A tyrosine ends the chain of this target, a ferredoxin from Paenibacillaceae, and lies at a site otherwise rich in acidic side chains. The binder was a nanobody of 118 residues, numbered here sequentially along its chain. All structures and binding effects described here were computed predictions, and none was measured.

The target sequence: MHNGNRTEWFWKTIQRANSDREKLKDVLWNFELDELISFQEEFVDFSIELQDQPYTDYMEESEDGIEDIANWVVSKGKAFYDEILRNPQSLPRSVNLLSHEILYGVADEVCFEKYRKSTEVY

The starting nanobody: QVQLQESGGGLVQAGGSLRLSCAASGSISSFSILGWYRQAPGKEREFVAAIAGRKITFYADSVKGRFTISRDNAKNTVYLQMNSLKPEDTAVYYCAVSNTGDFDFDYWGQGTQVTVSS

Co-folded model of the target and the binder:
Amino acid sequence: MHNGNRTEWFWKTIQRANSDREKLKDVLWNFELDELISFQEEFVDFSIELQDQPYTDYMEESEDGIEDIANWVVSKGKAFYDEILRNPQSLPRSVNLLSHEILYGVADEVCFEKYRKSTEVY
Amino acid sequence: QVQLQESGGGLVQAGGSLRLSCAASGSISSFSILGWYRQAPGKEREFVAAIAGRKITFYADSVKGRFTISRDNAKNTVYLQMNSLKPEDTAVYYCAVSNTGDFDFDYWGQGTQVTVSS
């Protein structure tokens, strides 16, 4: 479930990161706790959409592999995410483990470094 | 209830490596936070590392880049890979679990000794 203003803000934030975890850390460093939580909520919501049929028919069957591909697609930005929704056959069956491109969990890293808390959204 | 058993401690020279394991039994969920703390003689117990969910990790500044926490979901086991060990890493290392998803840990292991010699 996505709010239009919050969704636009989320994808703009992803775009600024350019699939780079360190760039995302720099962007998120200026966020307050509520914004970090909101960012993680949107990330998980978009990622979960891809962790069910028909999308999983085109992915690795492992639970970890499915999550990695979904999180990677979200990390690539709105244009790519929307393309996958329209054409799930374009999904890779697996992704190389390119940890620097997967942006999942960076909000929790920043949250811990700034506030010694987690977002509690996983 | 949760029970925790640490293993893998020992004596190692500075610059060496050790891998700690913590086997958890009982009610552990995907929302639990599993962590490692350590306590040297005469000092307060201090946070080392934690893992939440499948892949979200947290580290104390003193161990970043040297220690890696990981979790084997199939075995309910958490690991702490400790590289580039220093004498100041000498401590009893405790595994801990929070089932509430915060850093208030409810369950603790008995500890395993790590000794790093010069």

In the starting model, CDR2 supplied most of the interface. Its Arg54 and Lys55 faced the target's acidic stretch from Glu63 to Asp68, while Ala52 and Ile56 lay against the target's terminal Tyr122. The binder's Phe47, Phe58 and Phe103 gathered around the target's Phe112. Each trial altered the parent sequence, meaning the best design up to that point, and was compared with it. Substitutions always refer to the binder.

When trial 1 introduced alanine in place of Phe58, the result was far looser predicted binding. The CDR2 ring had rested on the target's Asp108 and Phe112, and without it the nanobody could not be placed reliably. A methyl group probably left too much of that surface uncovered.

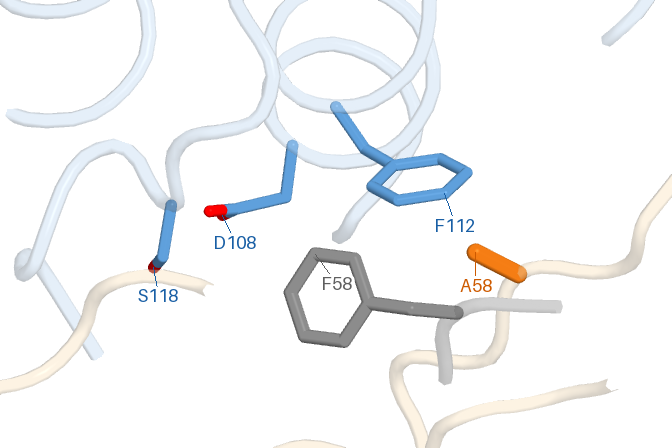
Alanine in place of Phe58 near the target's Asp108, Phe112 and Ser118, with the old side chain gray, the new one orange and target residues blue. Dashes in these pictures mark polar contacts in a single prediction; some don't hold up in repeat predictions, and the text doesn't count them.

Trial 2, with tyrosine in place of Ile56 and proline in place of Tyr59, gave a much worse predicted binder, with no dependable model of the complex. Ile56 had nestled among the target's Tyr104, Gly105, Asp108 and Tyr122, whereas Tyr59 only grazed its Phe112. Either crowding by the larger ring or backbone strain from proline could have been responsible.

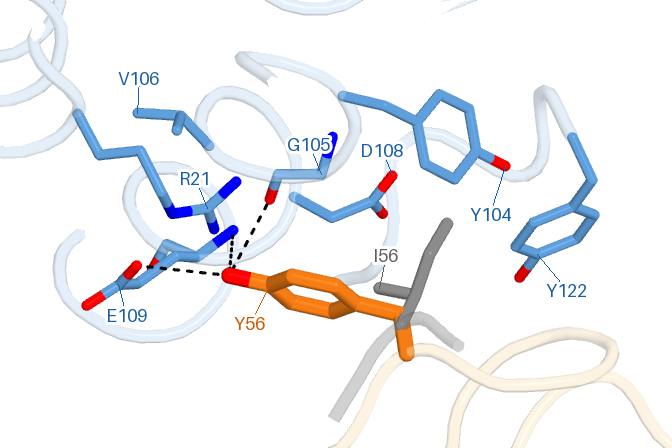
Tyrosine in place of Ile56, with the target's Tyr104, Gly105, Asp108 and Tyr122.

The trial 3 variant, with tryptophan in place of Ile33 and phenylalanine in place of Arg54, was predicted to bind far worse. Ile33, in CDR1, had just brushed the target's Tyr122, and Arg54 had formed salt bridges with its Glu63, Asp64 and Glu67. The pair added bulk and removed a charge, but the uncertain pose could not show which mattered.

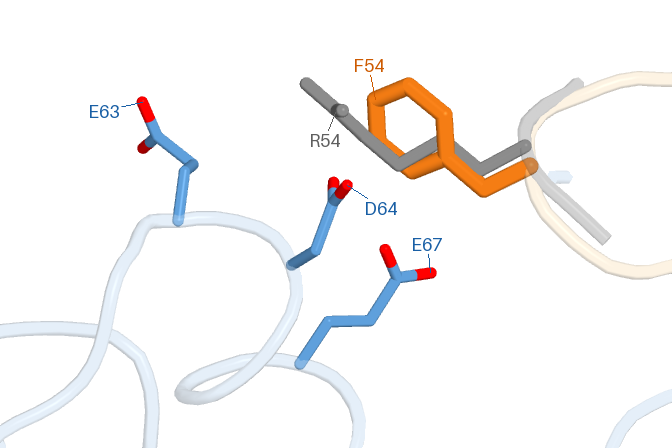
Phenylalanine in place of Arg54, beside the target's Glu63, Asp64 and Glu67.

Introducing proline in place of Lys55 in trial 4 loosened predicted binding and left the pose unresolved. The lysine had paired with the target's Asp68. Proline cannot form that salt bridge and may also have distorted CDR2.

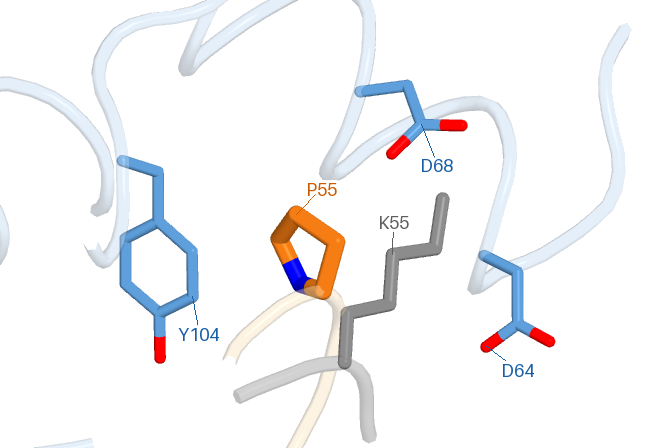
Proline in place of Lys55, near the target's Asp64, Asp68 and Tyr104.

Trial 5, tyrosine in place of Ala52, produced a worse predicted binder. The alanine had sat directly against the target's Tyr122, and the variant found no convincing fit. There was probably too little room for another ring.

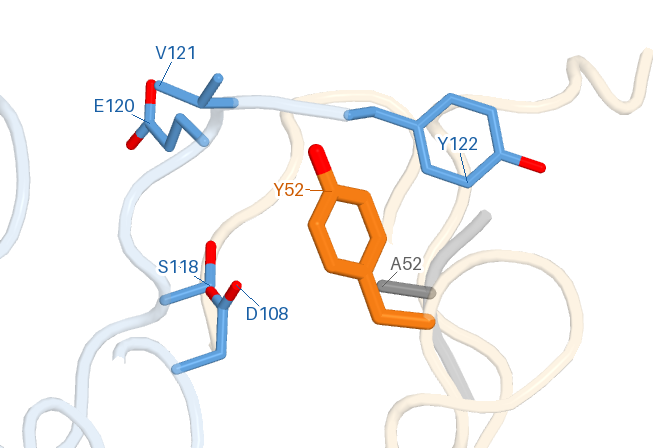
Tyrosine in place of Ala52, with the target's Asp108, Ser118, Glu120 and Tyr122.

As for trial 6, with leucine in place of Phe58 and serine in place of Phe103, the variant was expected to bind far worse. Both rings had leaned on the target's Phe112, with Phe58 also reaching its Asp108 and Phe103, from CDR3, its Lys117. No reliable pose remained, plausibly because so much aromatic surface went at once.

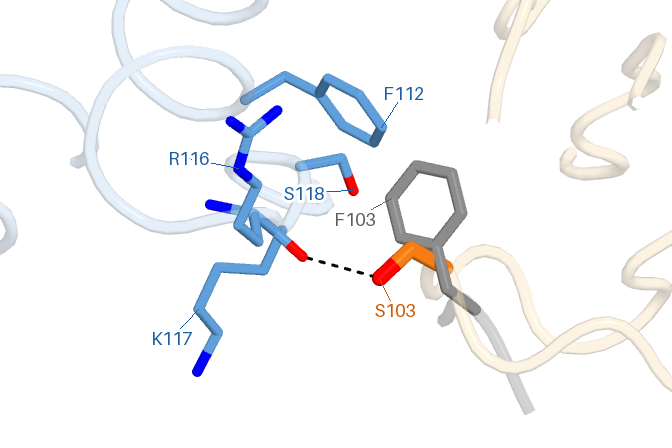
Serine in place of Phe103, near the target's Phe112, Arg116, Lys117 and Ser118.

When trial 7 brought in methionine in place of Arg54 and tyrosine in place of Phe58, modelled binding loosened. Methionine gave up the arginine's salt bridges, and tyrosine added a hydroxyl to the ring that had lain on the target's Asp108 and Phe112. The complex was too uncertain to assign the loss to either.

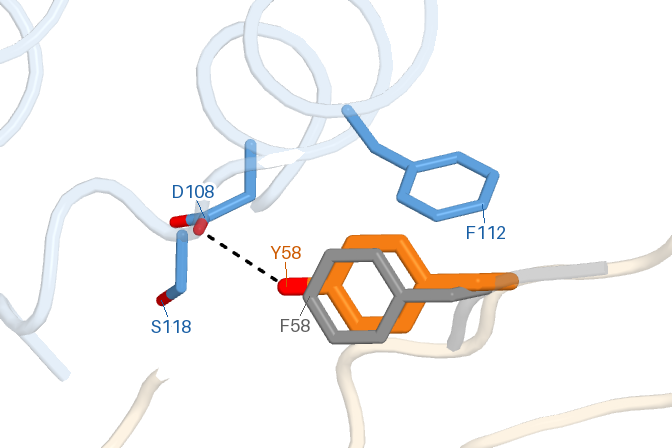
Tyrosine in place of Phe58, beside the target's Asp108, Phe112 and Ser118.

Trial 8, serine in place of Arg54, came out as a roughly neutral change in predicted binding. The serine made only glancing contact with the target's Asp64 and Glu67, so the arginine's salt bridges appeared dispensable. Exposed ion pairs often gain little over contact with water, and lost charge alone now seemed a poor explanation for trials 3 and 7. The starting sequence remained the parent.

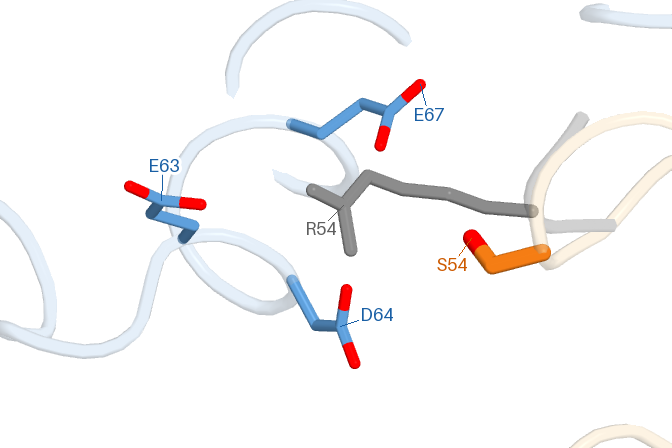
Serine in place of Arg54, with the target's Glu63, Asp64 and Glu67.

The trial 9 variant, with proline in place of Gly53 and arginine in place of Lys55, was predicted to bind far better. Glycine had made no lasting contact, whereas proline lay against the target's Tyr122 and may have stiffened the loop. Lysine had reached only the target's Asp68, but arginine bridged Asp64, Glu67 and Asp68, and it also rested on Asp64 and hydrogen-bonded to its backbone. The binder's Arg54 lost its salt bridge to Asp64 while gaining a hydrogen bond to the target's Gln51 and contact with Tyr122. Both substitutions entered the parent sequence, their separate shares unknown.

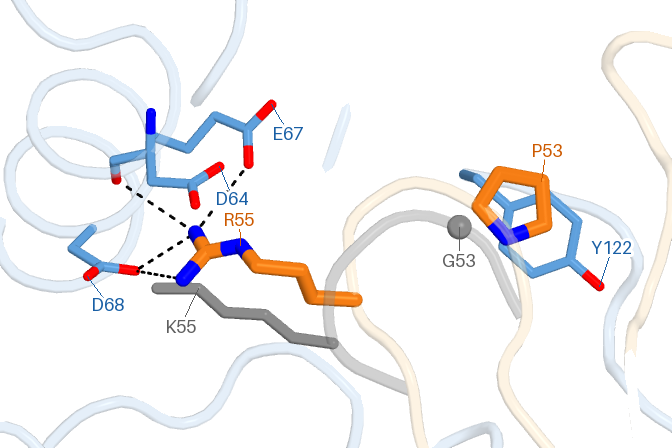
Arginine in place of Lys55 and proline in place of Gly53, with the target's Asp64, Glu67, Asp68 and Tyr122.

Putting glutamate in place of Phe103 in trial 10 made predicted binding far looser. The new side chain still met the target's Phe112 and Lys117 but lost its Ser118. A carboxylate was probably a poor partner for the Phe112 ring, even with a lysine nearby.

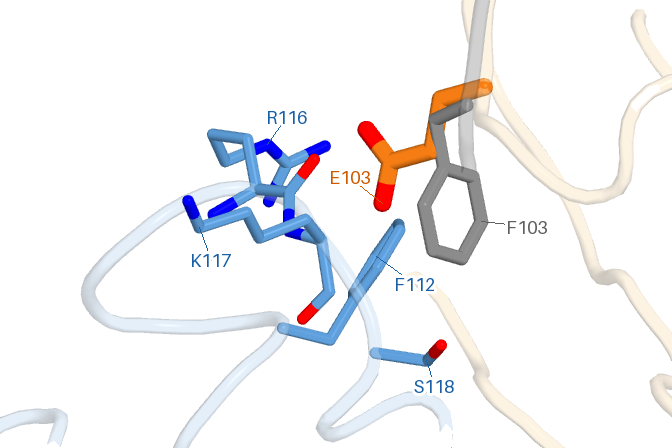
Glutamate in place of Phe103, near the target's Phe112, Lys117 and Ser118.

Trial 11, alanine in place of Tyr59 and valine in place of Phe103, yielded a worse predicted binder. Valine kept contact with the target's Phe112 but not Lys117 or Ser118, and alanine gave up the tyrosine's faint touch on Phe112. The hydrogen bond from the binder's Arg54 to the target's Gln51 also disappeared. Valine may have been too short, though it was not tested alone.

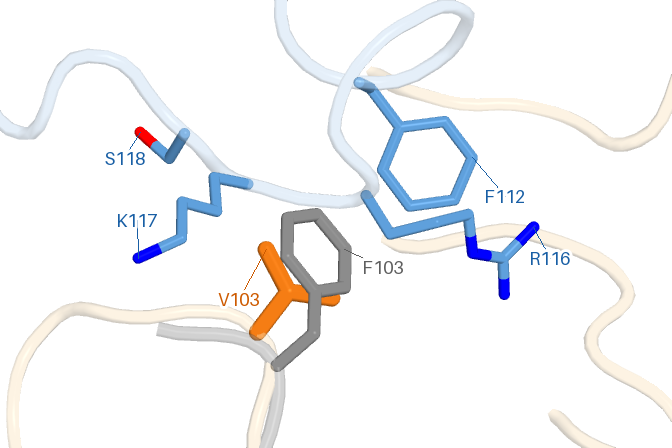
Valine in place of Phe103, with the target's Phe112, Lys117 and Ser118.

In trial 12, the variant with phenylalanine in place of Pro53 and tyrosine in place of Phe58 was computed to bind far worse. Position 53 no longer held the target's Tyr122. Tyr58 kept the old packing on the target's Asp108 and Phe112 and added a hydrogen bond to Asp108, which did not rescue the pair. Losing the proline was a plausible cause, although Tyr58 had also featured in the loss in trial 7.

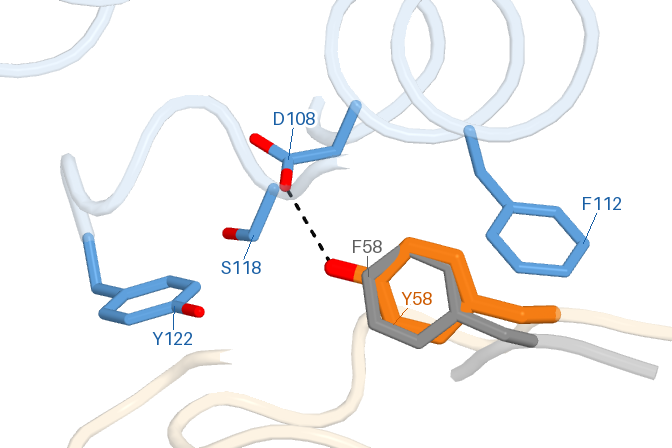
Tyrosine in place of Phe58, with the target's Asp108, Phe112, Ser118 and Tyr122.

When trial 13 introduced tyrosine in place of Arg54 and valine in place of Ile56, far looser predicted binding followed, with no trustworthy pose. Arg54 had engaged the target's Gln51 and Glu67, and both original residues had lain against its Tyr104 and Tyr122. The tyrosine may have crowded those rings, or the shorter valine may have left a gap.

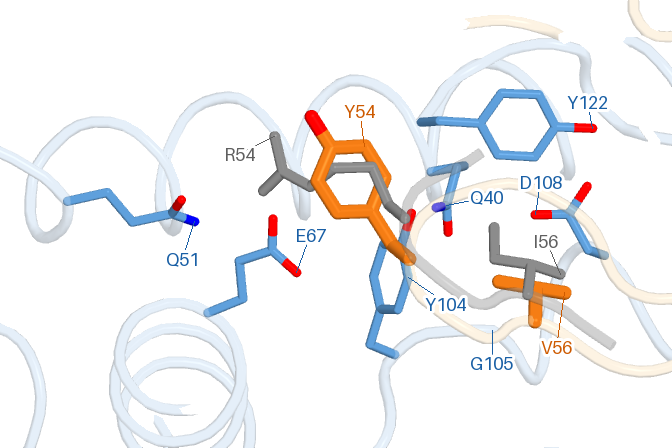
Valine in place of Ile56 and tyrosine in place of Arg54, near the target's Gln51, Glu67, Tyr104, Asp108 and Tyr122.

Trial 14, histidine in place of Arg54 and serine in place of Asp102, made for a better predicted binder. Histidine kept the packing on the target's Glu67, Tyr104 and Tyr122, exchanged the Glu67 salt bridge for a hydrogen bond, and let go of Gln51. In CDR3, serine removed a negative charge close to the target's Glu120, presumably easing repulsion. The binder's Phe58 also reached the target's Ser118, and the backbone of its Gly101 gained a hydrogen bond to Tyr122. Both substitutions were carried forward, and neither could be credited alone.

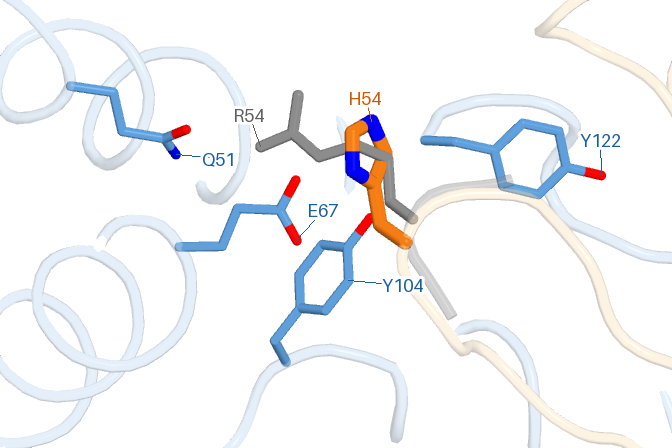
Histidine in place of Arg54, with the target's Gln51, Glu67, Tyr104 and Tyr122.

As for trial 15, with valine in place of Pro53 and leucine in place of His54, the variant was predicted to bind far worse and could not be positioned with confidence. Both old residues had touched the target's Tyr122. Valine lacks proline's backbone constraint and leucine cannot hydrogen-bond to the target's Glu67, so either could have contributed.

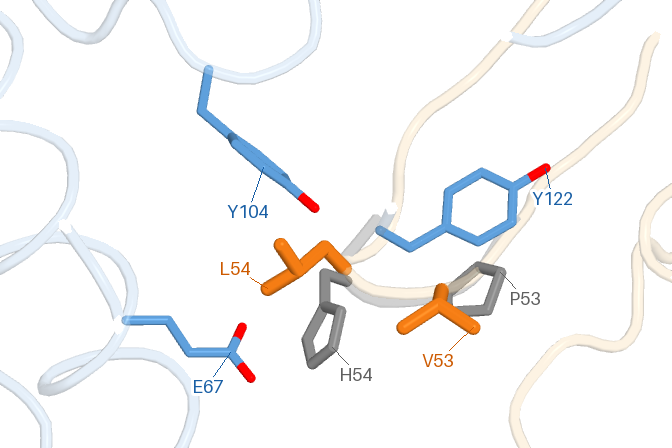
Leucine in place of His54 and valine in place of Pro53, laid onto the parent's pose beside the target's Glu67, Tyr104 and Tyr122.

Introducing arginine in place of Phe31 in trial 16 tightened predicted binding. This CDR1 position still lay against the target's Tyr122, and it gained a hydrogen bond to the backbone of Glu120. Arginine can cover a ring while donating hydrogen bonds, and its charge probably suited this acidic end of the target. It joined the parent sequence.

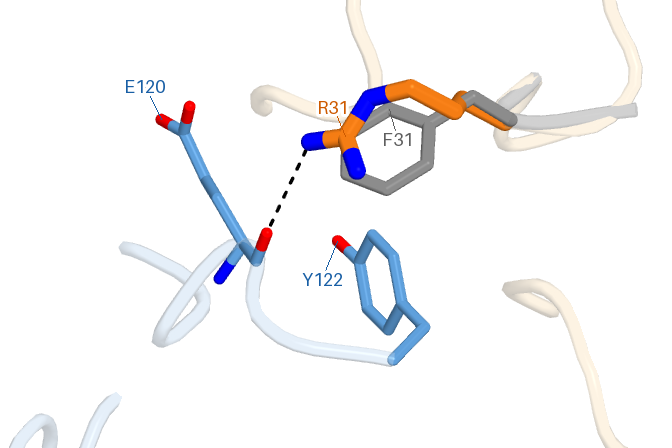
Arginine in place of Phe31, beside the target's Glu120 and Tyr122.

Trial 17, lysine in place of Arg55, gave a worse predicted binder. Lysine kept the salt bridge to the target's Asp68 but lost Glu67 and all contact with Asp64. Because the charge was unchanged, arginine's advantage probably came from its broad guanidinium group, which can serve several partners at once.

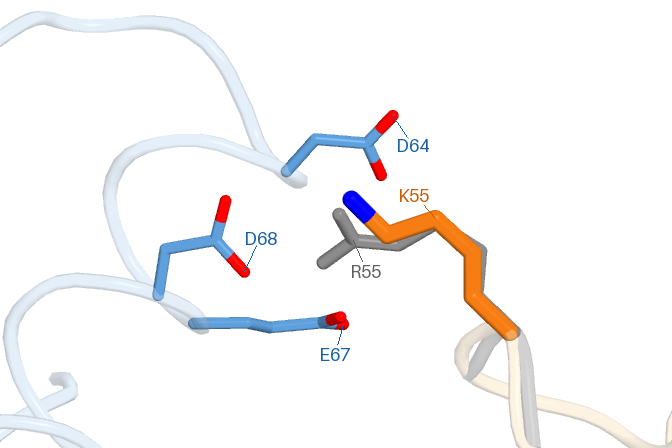
Lysine in place of Arg55, with the target's Asp64, Glu67 and Asp68.

The best design overall came from trial 16 and differed from the start by Arg31, Pro53, His54, Arg55 and Ser102. It was predicted to bind far better than the starting nanobody, with a confidently modelled interface.

Its sequence: QVQLQESGGGLVQAGGSLRLSCAASGSISSRSILGWYRQAPGKEREFVAAIAPHRITFYADSVKGRFTISRDNAKNTVYLQMNSLKPEDTAVYYCAVSNTGSFDFDYWGQGTQVTVSS

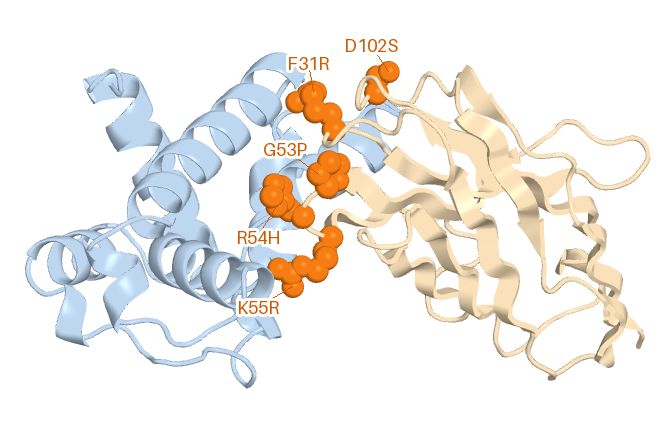
The final complex, with the target pale blue, the binder pale orange and the side chains that differ from the start shown as orange spheres.

The predictions favored a binder that surrounded the target's Tyr122, using a small residue at 52, proline at 53, isoleucine at 56 and arginine at 31. For the target's Asp64, Glu67 and Asp68, they favored arginine over lysine at binder position 55. Position 54 did not appear to need a charge: serine was tolerated in the starting design, and histidine belonged to an improved pair, alongside a neutral residue at 102 facing the target's Glu120. The target's Phe112 was best served by phenylalanines at 58 and 103, joined by the untested framework Phe47. The binder's Lys64, also untested, paired with the target's Glu113 but sat close to its like-charged Lys25.

The predictions argued against tyrosine at 52, proline at 55, alanine at 58 and glutamate at 103, each of which weakened modelled binding on its own. Replacing Pro53 or Ile56, putting a large hydrophobic residue at 54 and adding a hydroxyl at 58 also fared poorly, but only in paired substitutions, so those warnings were less certain.